# Remodelling an antibody interface on ribosomal protein bL21

## The starting interface

The target is bL21, a protein of the large ribosomal subunit in bacteria, and the binder is an antibody Fv made of one heavy and one light variable domain. Nothing here was tested at the bench: the structures and the effects on binding alike come from a structure prediction model. Residues are numbered sequentially along each chain.

Target sequence, bL21: MYAVVETGGKQYRVAPGQKVRVDRLEGELGSEVTLDHVLVVVDDNHNLTAGNPTVAGAVVSARIVEQHRERKVLVFKYAKRKRRRVKTGSRHYYTTLHIGEIRN

Starting design, heavy then light: VH: EVKLHQSGAELVNPGASVKISCKAPGYNIEEQMIEWVKQRPGHGLEWIGEILSIIGFINYNEKFKDKATFTADTSSNTAYMQLSSLTSDDSAVYYCAKDLADYWGQGTTVTVSS VL: DIELTQSPSSMYASLGERVTITCKASQDINGYLNWFQQKPGKSPKTLIYHTNKLNDGVPSRFSGSGSGQDYSLIISSLEFEDMGIYYCLQTDEYPFTFGGGTKLELK

Predicted starting complex, target first:
């Protein structure tokens, strides 16, 4: 059984017991979170249920196990005129989740 | 019972591209997690990545990120993998699989000639 | 990347013999391990998923066990059609990775 969840505008494949790195979520280490934007659930019989846009009543429980801050990442962007390149430094924060149960 | 059907063998020149198709008769391809796998003697099996097109979910193995491109066409009910800038290292058998825990395609042999 | 080490890399066994093939992961993979059989010239076929779940149409002489980093595929009584190469696969962490294979040959 696994699900595809959306958080922070990105999609993640998750299954019970996995550790999954996502874009930053608020919360202290050890706190519980509920992921309620479940796009897809695939059961142990390989049956897929897709949401429109989410699967009604589906939630994924998780616990925050790490809060990470990576080194600065240079972001390369086209300037408004396309002949000018702009380099920006940004911090990339992420959260490691320990996935609990998928309720559907 | 669902069976994955892949396009036939390809003999291609270095530097060219190839597009391998994968069909899942009896199922809507966009509602399947389609996995792509490379098999080469001496290198075993390598996971290339996966696509679940109904939600636009695509995840590549970083090793293949600049080599492989996944698409799906709902009108033809077909998933595709395109391999670009082919070299002799790309000569292999390529499989599509449904969910890695279910069915595999018959494989597509790609041979890159000189 | 998670490395999977299969043992043995090849073996000979007699019909009716109990065969055990092992797969050791470089880290805890939480039971997210599948087993595949591949016969010469054929595509892989899934035998076992999620450590010990028997795939449809797979003979009951196949079983799986394990936890953490250590997993096994067991053939309780070897049949002639069981000759081939066996692979493990982990699906706990991207990228998904395969073991190097175990070639099973008739003695």
């Amino acid at each position: 059984m696994y699900a595809v969840v959306e958080t922070g505008g990105k999609q993640y494949r998750v299954a019970p017991g996995q550790k999954v790195r996502v874009d930053r979520l608020e919360g202290e280490l050890g706190s519980e979170v509920t992921l309620d934007h479940v796009l897809v659930v695939v059961d142990d019989n390989h049956n897929l249920t897709a949401g429109n846009p989410t699967v009604a009543g589906a939630v994924v429980s998780a616990r925050i196990v790490e809060q990470h801050r990576e080194r600065k990442v240079l972001v390369f962007k086209y300037a408004k005129r396309k002949r000018r390149r702009v380099k920006t430094g940004s911090r990339h924060y992420y959260t490691t989740l320990h996935i609990g149960e998928i309720r559907n | 019972e669902v069976k994955l059907h892949q396009s036939g063998a390809e003999l291609v020149n270095p530097g060219a591209s190839v597009k391998i198709s994968c069909k899942a008769p009896g199922y809507n391809i966009e509602e399947q997690m389609i996995e792509w796998v490379k098999q080469r003697p001496g290198h075993g099996l390598e996971w290339i990545g996966e696509i679940l097109s109904i939600i636009g979910f695509i995840n590549y193995n970083e090793k293949f990120k600049d080599k492989a491109t996944f698409t799906a066409d709902t009108s033809s009910n077909t998933a595709y993998m395109q391999l670009s800038s082919l070299t002799s290292d790309d000569s292999a058998v390529y499989y599509c699989a449904k969910d890695l825990a279910d069915y595999w395609g018959q494989g597509t042999t790609v041979t890159v000639s000189s | 990347d998670i490395e999977l080490t299969q043992s043995p890399s090849s073996m000979y066994a007699s019909l009716g013999e109990r065969v055990t093939i092992t797969c050791k992961a470089s880290q805890d993979i939480n039971g997210y391990l599948n087993w595949f059989q591949q016969k010469p010239g054929k595509s892989p076929k899934t035998l076992i998923y999620h450590t010990n779940k028997l795939n449809d149409g797979v003979p009951s002489r196949f079983s799986g066990s394990g936890s953490g980093q250590d997993y096994s595929l067991i053939i309780s009584s070897l049949e002639f059609e069981d000759m081939g190469i066996y692979y493990c696969l982990q699906t706990d962490e991207y990228p998904f990775t395969f073991g190097g294979g175990t070639k099973l040959e008739l003695k």

In the predicted complex, the heavy chain covers a largely nonpolar strand surface. Heavy Leu52 lies against target Val40 and Leu48, heavy Ile55 against target Val4, Leu39 and Val40, and heavy Phe57 against target Val4, Gln11 and Tyr12. Heavy Met33 and Asp99 meet target Tyr2. Within this surface sits one strong positive charge, target Arg13, which forms salt bridges with heavy Glu35 and Glu50. The light chain reaches the other side of Arg13 with Tyr94 and Phe96, and follows the target loop from Ala15 to Gln18 with Asn30, Tyr32, Thr91 and Asp92. Light Tyr49 and Lys53 touch target Asp44 and His46 at the edge.

## Heavy CDR-H1 and the light-chain loop at Gln18

The first round combines heavy E31R with light D92I. Predicted affinity increases, and the pair enters the parent sequence. Heavy Glu31 only grazes target Leu48, whereas Arg31 forms a side-chain hydrogen bond to the backbone of Leu48, probably helped by its greater length. Light Ile92 keeps the backbone hydrogen bond that Asp92 makes to target Gln18 and adds side-chain packing there. Some light-chain contacts with Gly17 and Gln18 disappear elsewhere, so the gain is not uniform, and the two replacements cannot be ranked.

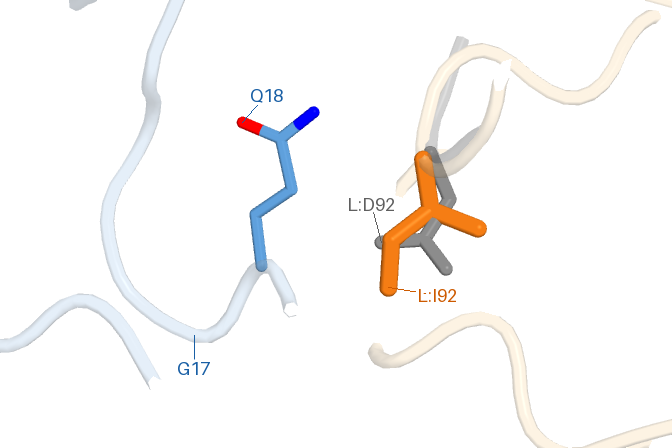
Light D92I beside target Gly17 and Gln18, with the old side chain in gray, the new one in orange and the target residues in blue. Dashes in these pictures mark polar contacts in a single prediction; the description keeps to bonds found in a majority of the models.

## The nonpolar strand surface under CDR-H2

The second round pairs heavy R31K with heavy L52R. Predicted affinity decreases sharply, and the parent sequence stands. In the parent, Arg31 bonds to the backbone of target Leu48 while Leu52 packs on target Val40 and Leu48. The model does not settle on a reliable arrangement for the variant, so its new contacts cannot be read. A likely reason is that L52R sets a positive charge against a nonpolar patch, though the share due to R31K is unknown.

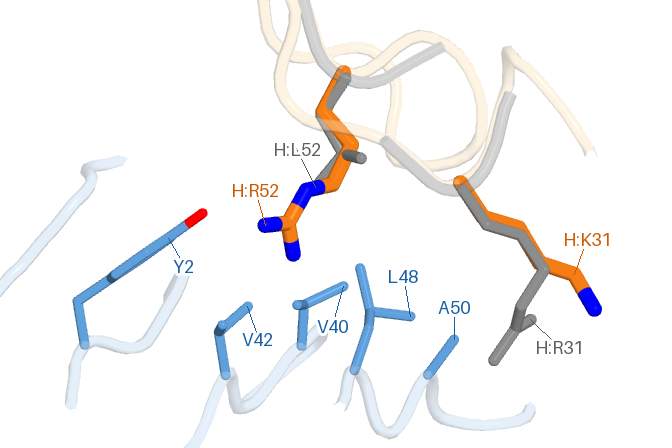
Heavy L52R and R31K laid onto the earlier design's pose, near target Tyr2, Val40, Val42, Leu48 and Ala50.

The third round joins heavy F57Y to heavy A101I. Predicted affinity decreases, so neither is kept. Tyr57 holds all of Phe57's packing, on target Val4, Gln11, Tyr12 and Arg13, and gains a backbone hydrogen bond to Gln11. Ala101, which lightly contacts target His46, gives way to an isoleucine with no lasting contact. Heavy Asp99 also loses its hydrogen bond and packing with target Tyr2. That loss may explain the result, but which replacement causes it is unclear.

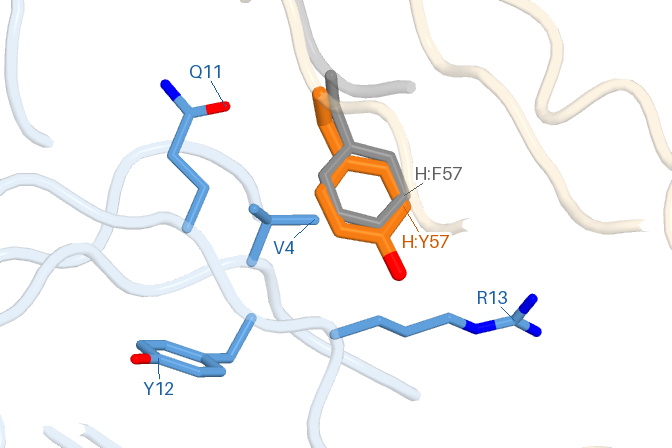
Heavy F57Y beside target Val4, Gln11, Tyr12 and Arg13.

In the fourth round, heavy L52E comes with light I92V. Predicted affinity decreases sharply, and the parent sequence remains. Glu52 still lies against target Val40 and Leu48, so the contact survives while its chemistry changes: a charged group now faces nonpolar side chains, which is the probable penalty. Light Val92 retains the backbone hydrogen bond to target Gln18 but loses the side-chain packing. Heavy Ile55 also gives up its backbone hydrogen bond to target Gln11.

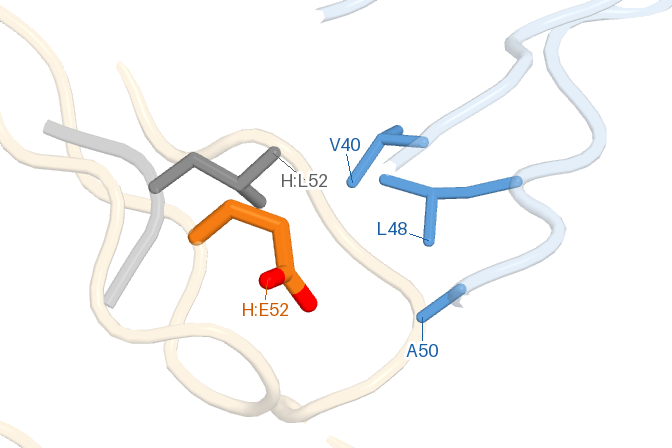
Heavy L52E beside target Val40, Leu48 and Ala50.

## Around target Arg13

The fifth round tests heavy I54T together with light F96Y. Predicted affinity decreases, and both are dropped. Heavy position 54 lies close to target Ala50 and makes only slight contact before and after. Light Phe96 packs on target Arg13; Tyr96 merely grazes it, even though heavy Met33 gains contact with the same arginine. The weaker light-chain packing may contribute, but the pairing leaves the cause open.

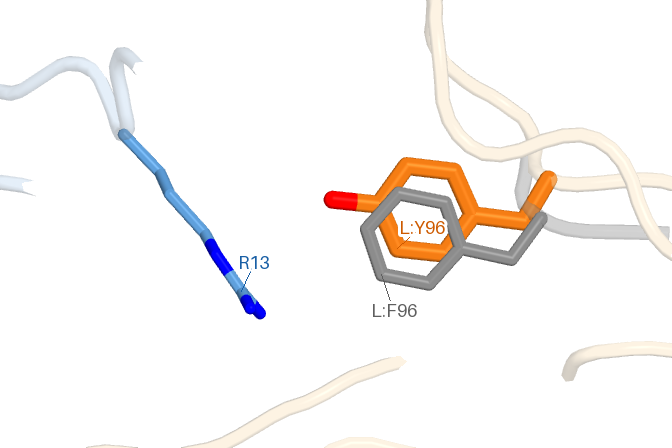
Light F96Y beside target Arg13.

Next, heavy F57Y returns, this time with light Y94F. Predicted affinity is essentially unchanged, and the parent sequence is retained. Tyr57 keeps its packing on target Val4, Gln11 and Arg13, loses Tyr12, and gains a backbone hydrogen bond to Gln11. Light Phe94 packs on Arg13 just as Tyr94 does, which suggests that the aromatic ring matters more here than the hydroxyl. Lost contacts from heavy Asp99 to target Tyr2 and from light Tyr32 to target Pro16 may offset the new bond.

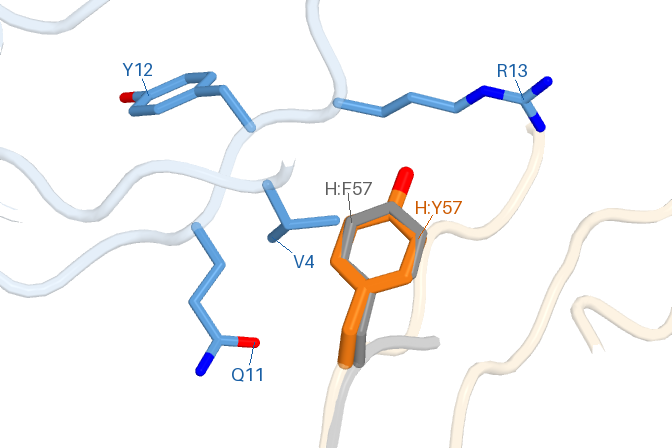
Heavy F57Y beside target Val4, Gln11, Tyr12 and Arg13, in the variant that also carries light Y94F.

The seventh round makes three heavy-chain replacements, G56K, D99T and D102Y. Predicted affinity decreases, and the parent sequence stands. Position 56 lightly touches target Gln11 with either residue. Asp99 bonds to and packs on target Tyr2, while Thr99 packs on target His46 instead, joined there by Tyr102, whose predecessor Asp102 makes only slight contact. Heavy Glu35 meanwhile loses its salt bridge with target Arg13. Losing that charge pairing is a plausible cost, and the added packing on His46 does not make up for the overall change.

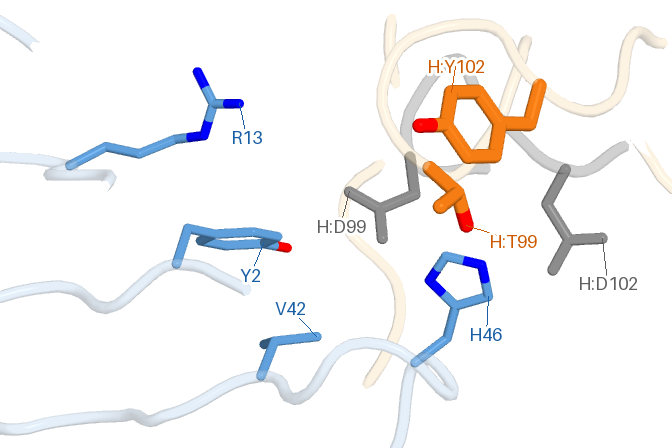
Heavy D99T and D102Y near target Tyr2, Arg13, Val42 and His46.

The following round changes two light-chain neighbors, Y94L and F96Y. Predicted affinity stays about the same, and neither replacement is carried forward. Leu94 loses the steady packing that Tyr94 has on target Arg13, and Tyr96 only brushes against it. Light Thr91 regains a backbone hydrogen bond to target Gln18, which may compensate. Because F96Y appears here without a penalty, it is not clearly the cause of the decrease seen alongside I54T.

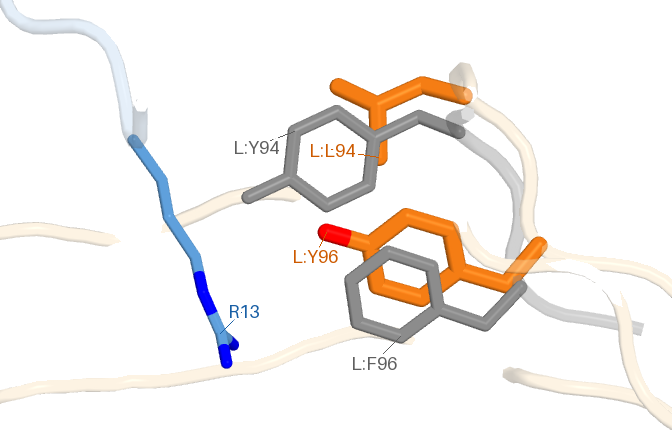
Light Y94L and F96Y beside target Arg13.

## Shape and charge across both chains

The ninth round brings together heavy I55L, heavy D99N and light Y32K. Predicted affinity decreases, leaving the parent sequence as it was. Leu55 still packs on target Val4, Leu39 and Val40 but lacks Ile55's backbone hydrogen bond to target Gln11. Asn99 keeps the hydrogen bond to target Tyr2 without the packing. Light Lys32 still bonds to the backbone of target Pro16, yet trades packing on Ala15 and Pro16 for Gly17, perhaps because it has no aromatic ring to lay there. All three positions lose something, and the effects cannot be separated.

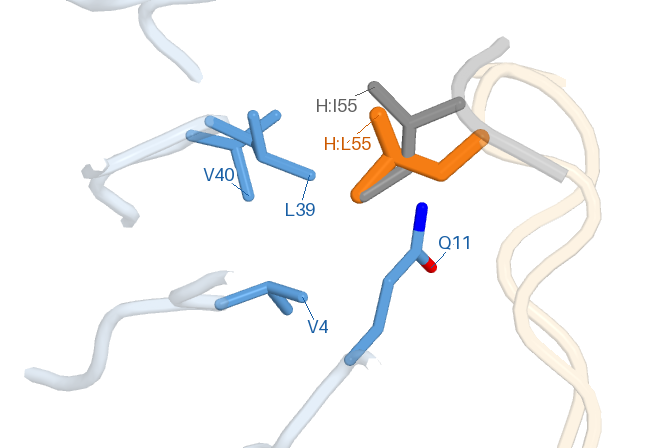
Heavy I55L beside target Val4, Gln11, Leu39 and Val40.

In the tenth round, heavy F57G and A101V accompany light Y94E. Predicted affinity decreases sharply, and none is adopted. Phe57 covers target Val4, Gln11, Tyr12 and Arg13; Gly57 has no side chain to do so and only skims Gln11, the most evident reason for the drop. Val101 touches target His46 as faintly as Ala101. Light Glu94 has a charge opposite to that of target Arg13 but makes only faint contact with it.

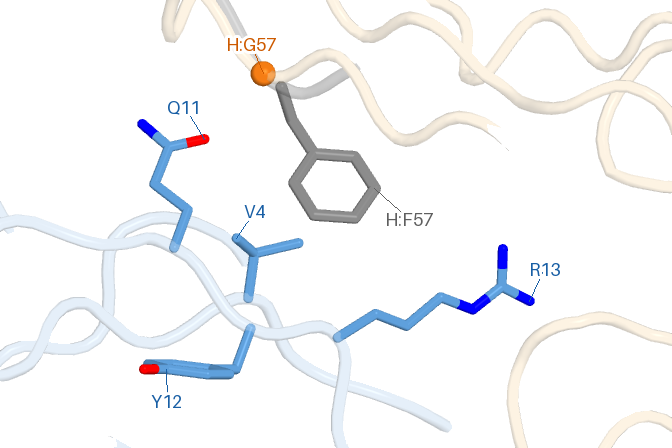
Heavy F57G beside target Val4, Gln11, Tyr12 and Arg13.

Another round sets heavy E50Y beside heavy I55W. Predicted affinity decreases sharply, and the parent sequence holds. Glu50 forms a salt bridge with target Arg13, and Ile55 packs on Val4, Leu39 and Val40 while bonding through its backbone to Gln11. The variant has no trustworthy predicted placement, so its contacts say nothing. Tyrosine cannot replace the negative charge of Glu50, a probable part of the loss; the tryptophan's share is unresolved.

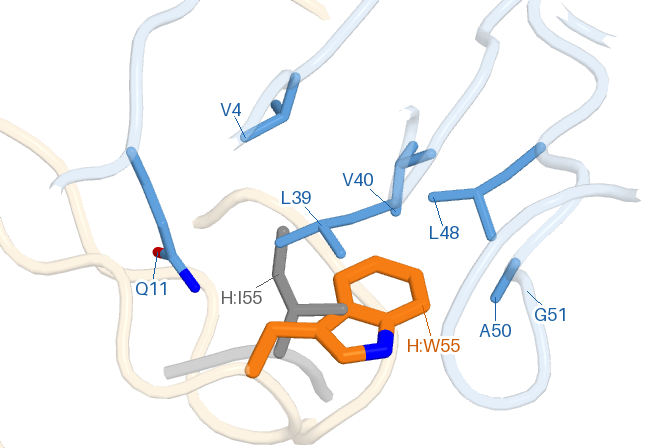
Heavy I55W laid onto the earlier design's pose, near target Val4, Gln11, Leu39, Val40, Leu48, Ala50 and Gly51.

Heavy R31Y and heavy F57Y come next. Predicted affinity decreases, and both are set aside. Arg31's hydrogen bond to the backbone of target Leu48 becomes packing by Tyr31 on the same residue. Tyr57 holds target Val4 and Gln11 but loses Tyr12 and Arg13. The lost hydrogen bond may matter, though the reduced packing at position 57 is an equally open explanation.

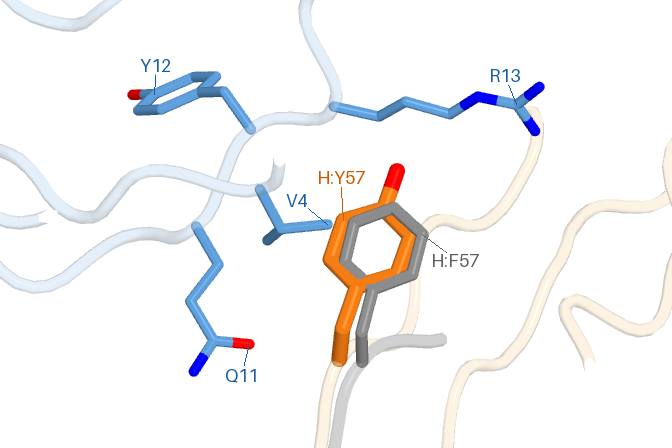
Heavy F57Y beside target Val4, Gln11, Tyr12 and Arg13, in the variant that also carries heavy R31Y.

## CDR-H3 and the light-chain aromatics

The thirteenth round introduces heavy L100N and light F96W. Predicted affinity increases, and the two join the parent sequence. Leu100 has no lasting contact with the target, whereas Asn100 hydrogen-bonds to target Arg13, as its polar side chain allows. Light Trp96 packs on Arg13 as Phe96 does. Heavy Asp99 moves from target Tyr2 to pack on target His46, so its Tyr2 contact is evidently not essential in this setting.

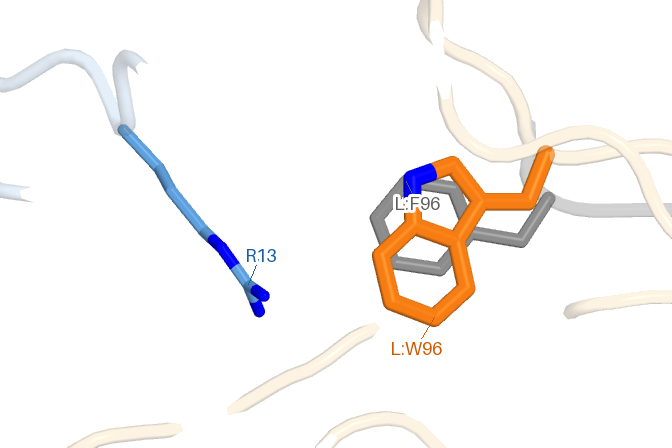
Light F96W beside target Arg13.

To this parent the next round adds heavy F57Y, heavy D102Q and light Y94F. Predicted affinity increases, and all three are carried forward. Tyr57 retains packing on target Val4, Gln11 and Arg13 and the backbone hydrogen bond to Gln11, losing only Tyr12. Gln102 turns Asp102's faint contact with target His46 into a hydrogen bond and packing. Light Phe94 still packs on Arg13, while Trp96 no longer does. F57Y with Y94F alone is neutral in the earlier parent, which points toward D102Q, but the changed background prevents a firm assignment.

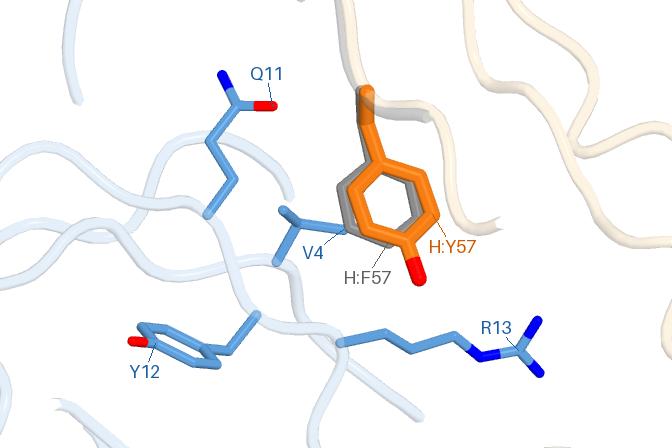
Heavy F57Y beside target Val4, Gln11, Tyr12 and Arg13, in the variant that also carries heavy D102Q and light Y94F.

The fifteenth round applies heavy R31L, heavy G56T and light F94Y. Predicted affinity decreases, and the parent sequence is unchanged. Leu31 cannot form Arg31's side-chain hydrogen bond to the backbone of target Leu48 and barely meets that residue, a likely cost. Thr56 touches target Gln11 no more than Gly56 does. Light Tyr94 makes only light contact with target Arg13 and Gln18, where Phe94 packs on Arg13.

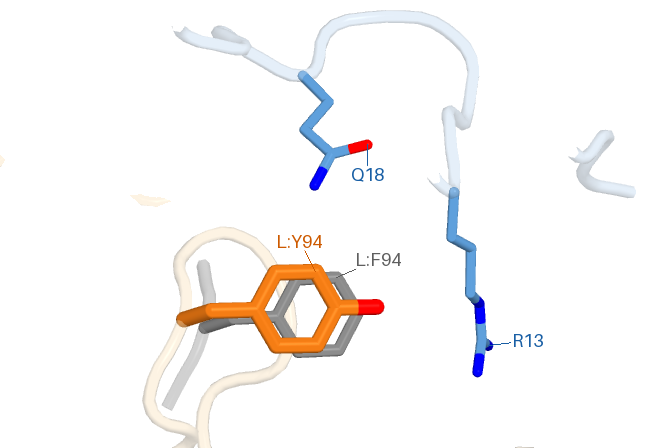
Light F94Y beside target Arg13 and Gln18.

## The final design

The best design is the parent sequence from the fourteenth round. It carries heavy E31R, F57Y, L100N and D102Q with light D92I, Y94F and F96W, and its predicted affinity is far higher than that of the starting design.

Final design, heavy then light: VH: EVKLHQSGAELVNPGASVKISCKAPGYNIERQMIEWVKQRPGHGLEWIGEILSIIGYINYNEKFKDKATFTADTSSNTAYMQLSSLTSDDSAVYYCAKDNAQYWGQGTTVTVSS VL: DIELTQSPSSMYASLGERVTITCKASQDINGYLNWFQQKPGKSPKTLIYHTNKLNDGVPSRFSGSGSGQDYSLIISSLEFEDMGIYYCLQTIEFPWTFGGGTKLELK

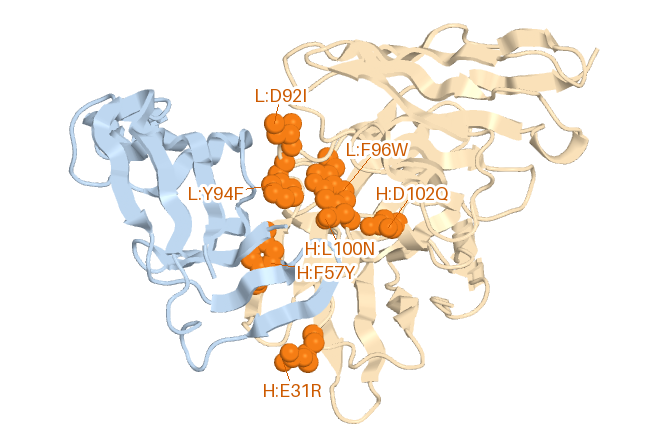
The whole final complex, with the target in pale blue, the binder in pale orange and the side chains that differ from the start as orange spheres.

## What this target wants from a binder

The predictions favor a nonpolar heavy-chain center with polar contacts placed around it. Heavy position 52 wants leucine against target Val40 and Leu48; both charged replacements there accompany sharp decreases. Position 55 favors isoleucine, since leucine and tryptophan appear only in weaker variants, each with other changes. Position 57 needs an aromatic side chain: phenylalanine and tyrosine both serve, while glycine uncovers the surface.

Target Arg13 favors negative charge from heavy Glu35 and Glu50, a polar partner at heavy 100, and aromatic packing from light 94. Light 96 is more forgiving. At the edges, heavy Arg31 suits the backbone of target Leu48 better than the lysine, tyrosine or leucine tried, and heavy Gln102 suits target His46, though none of these is tested alone. On the light chain, Tyr32 fits the loop at Ala15 and Pro16, and isoleucine at 92 packs on Gln18.

What to avoid is charge against the nonpolar strands, loss of the acidic partners of Arg13, and small residues where a ring covers the surface.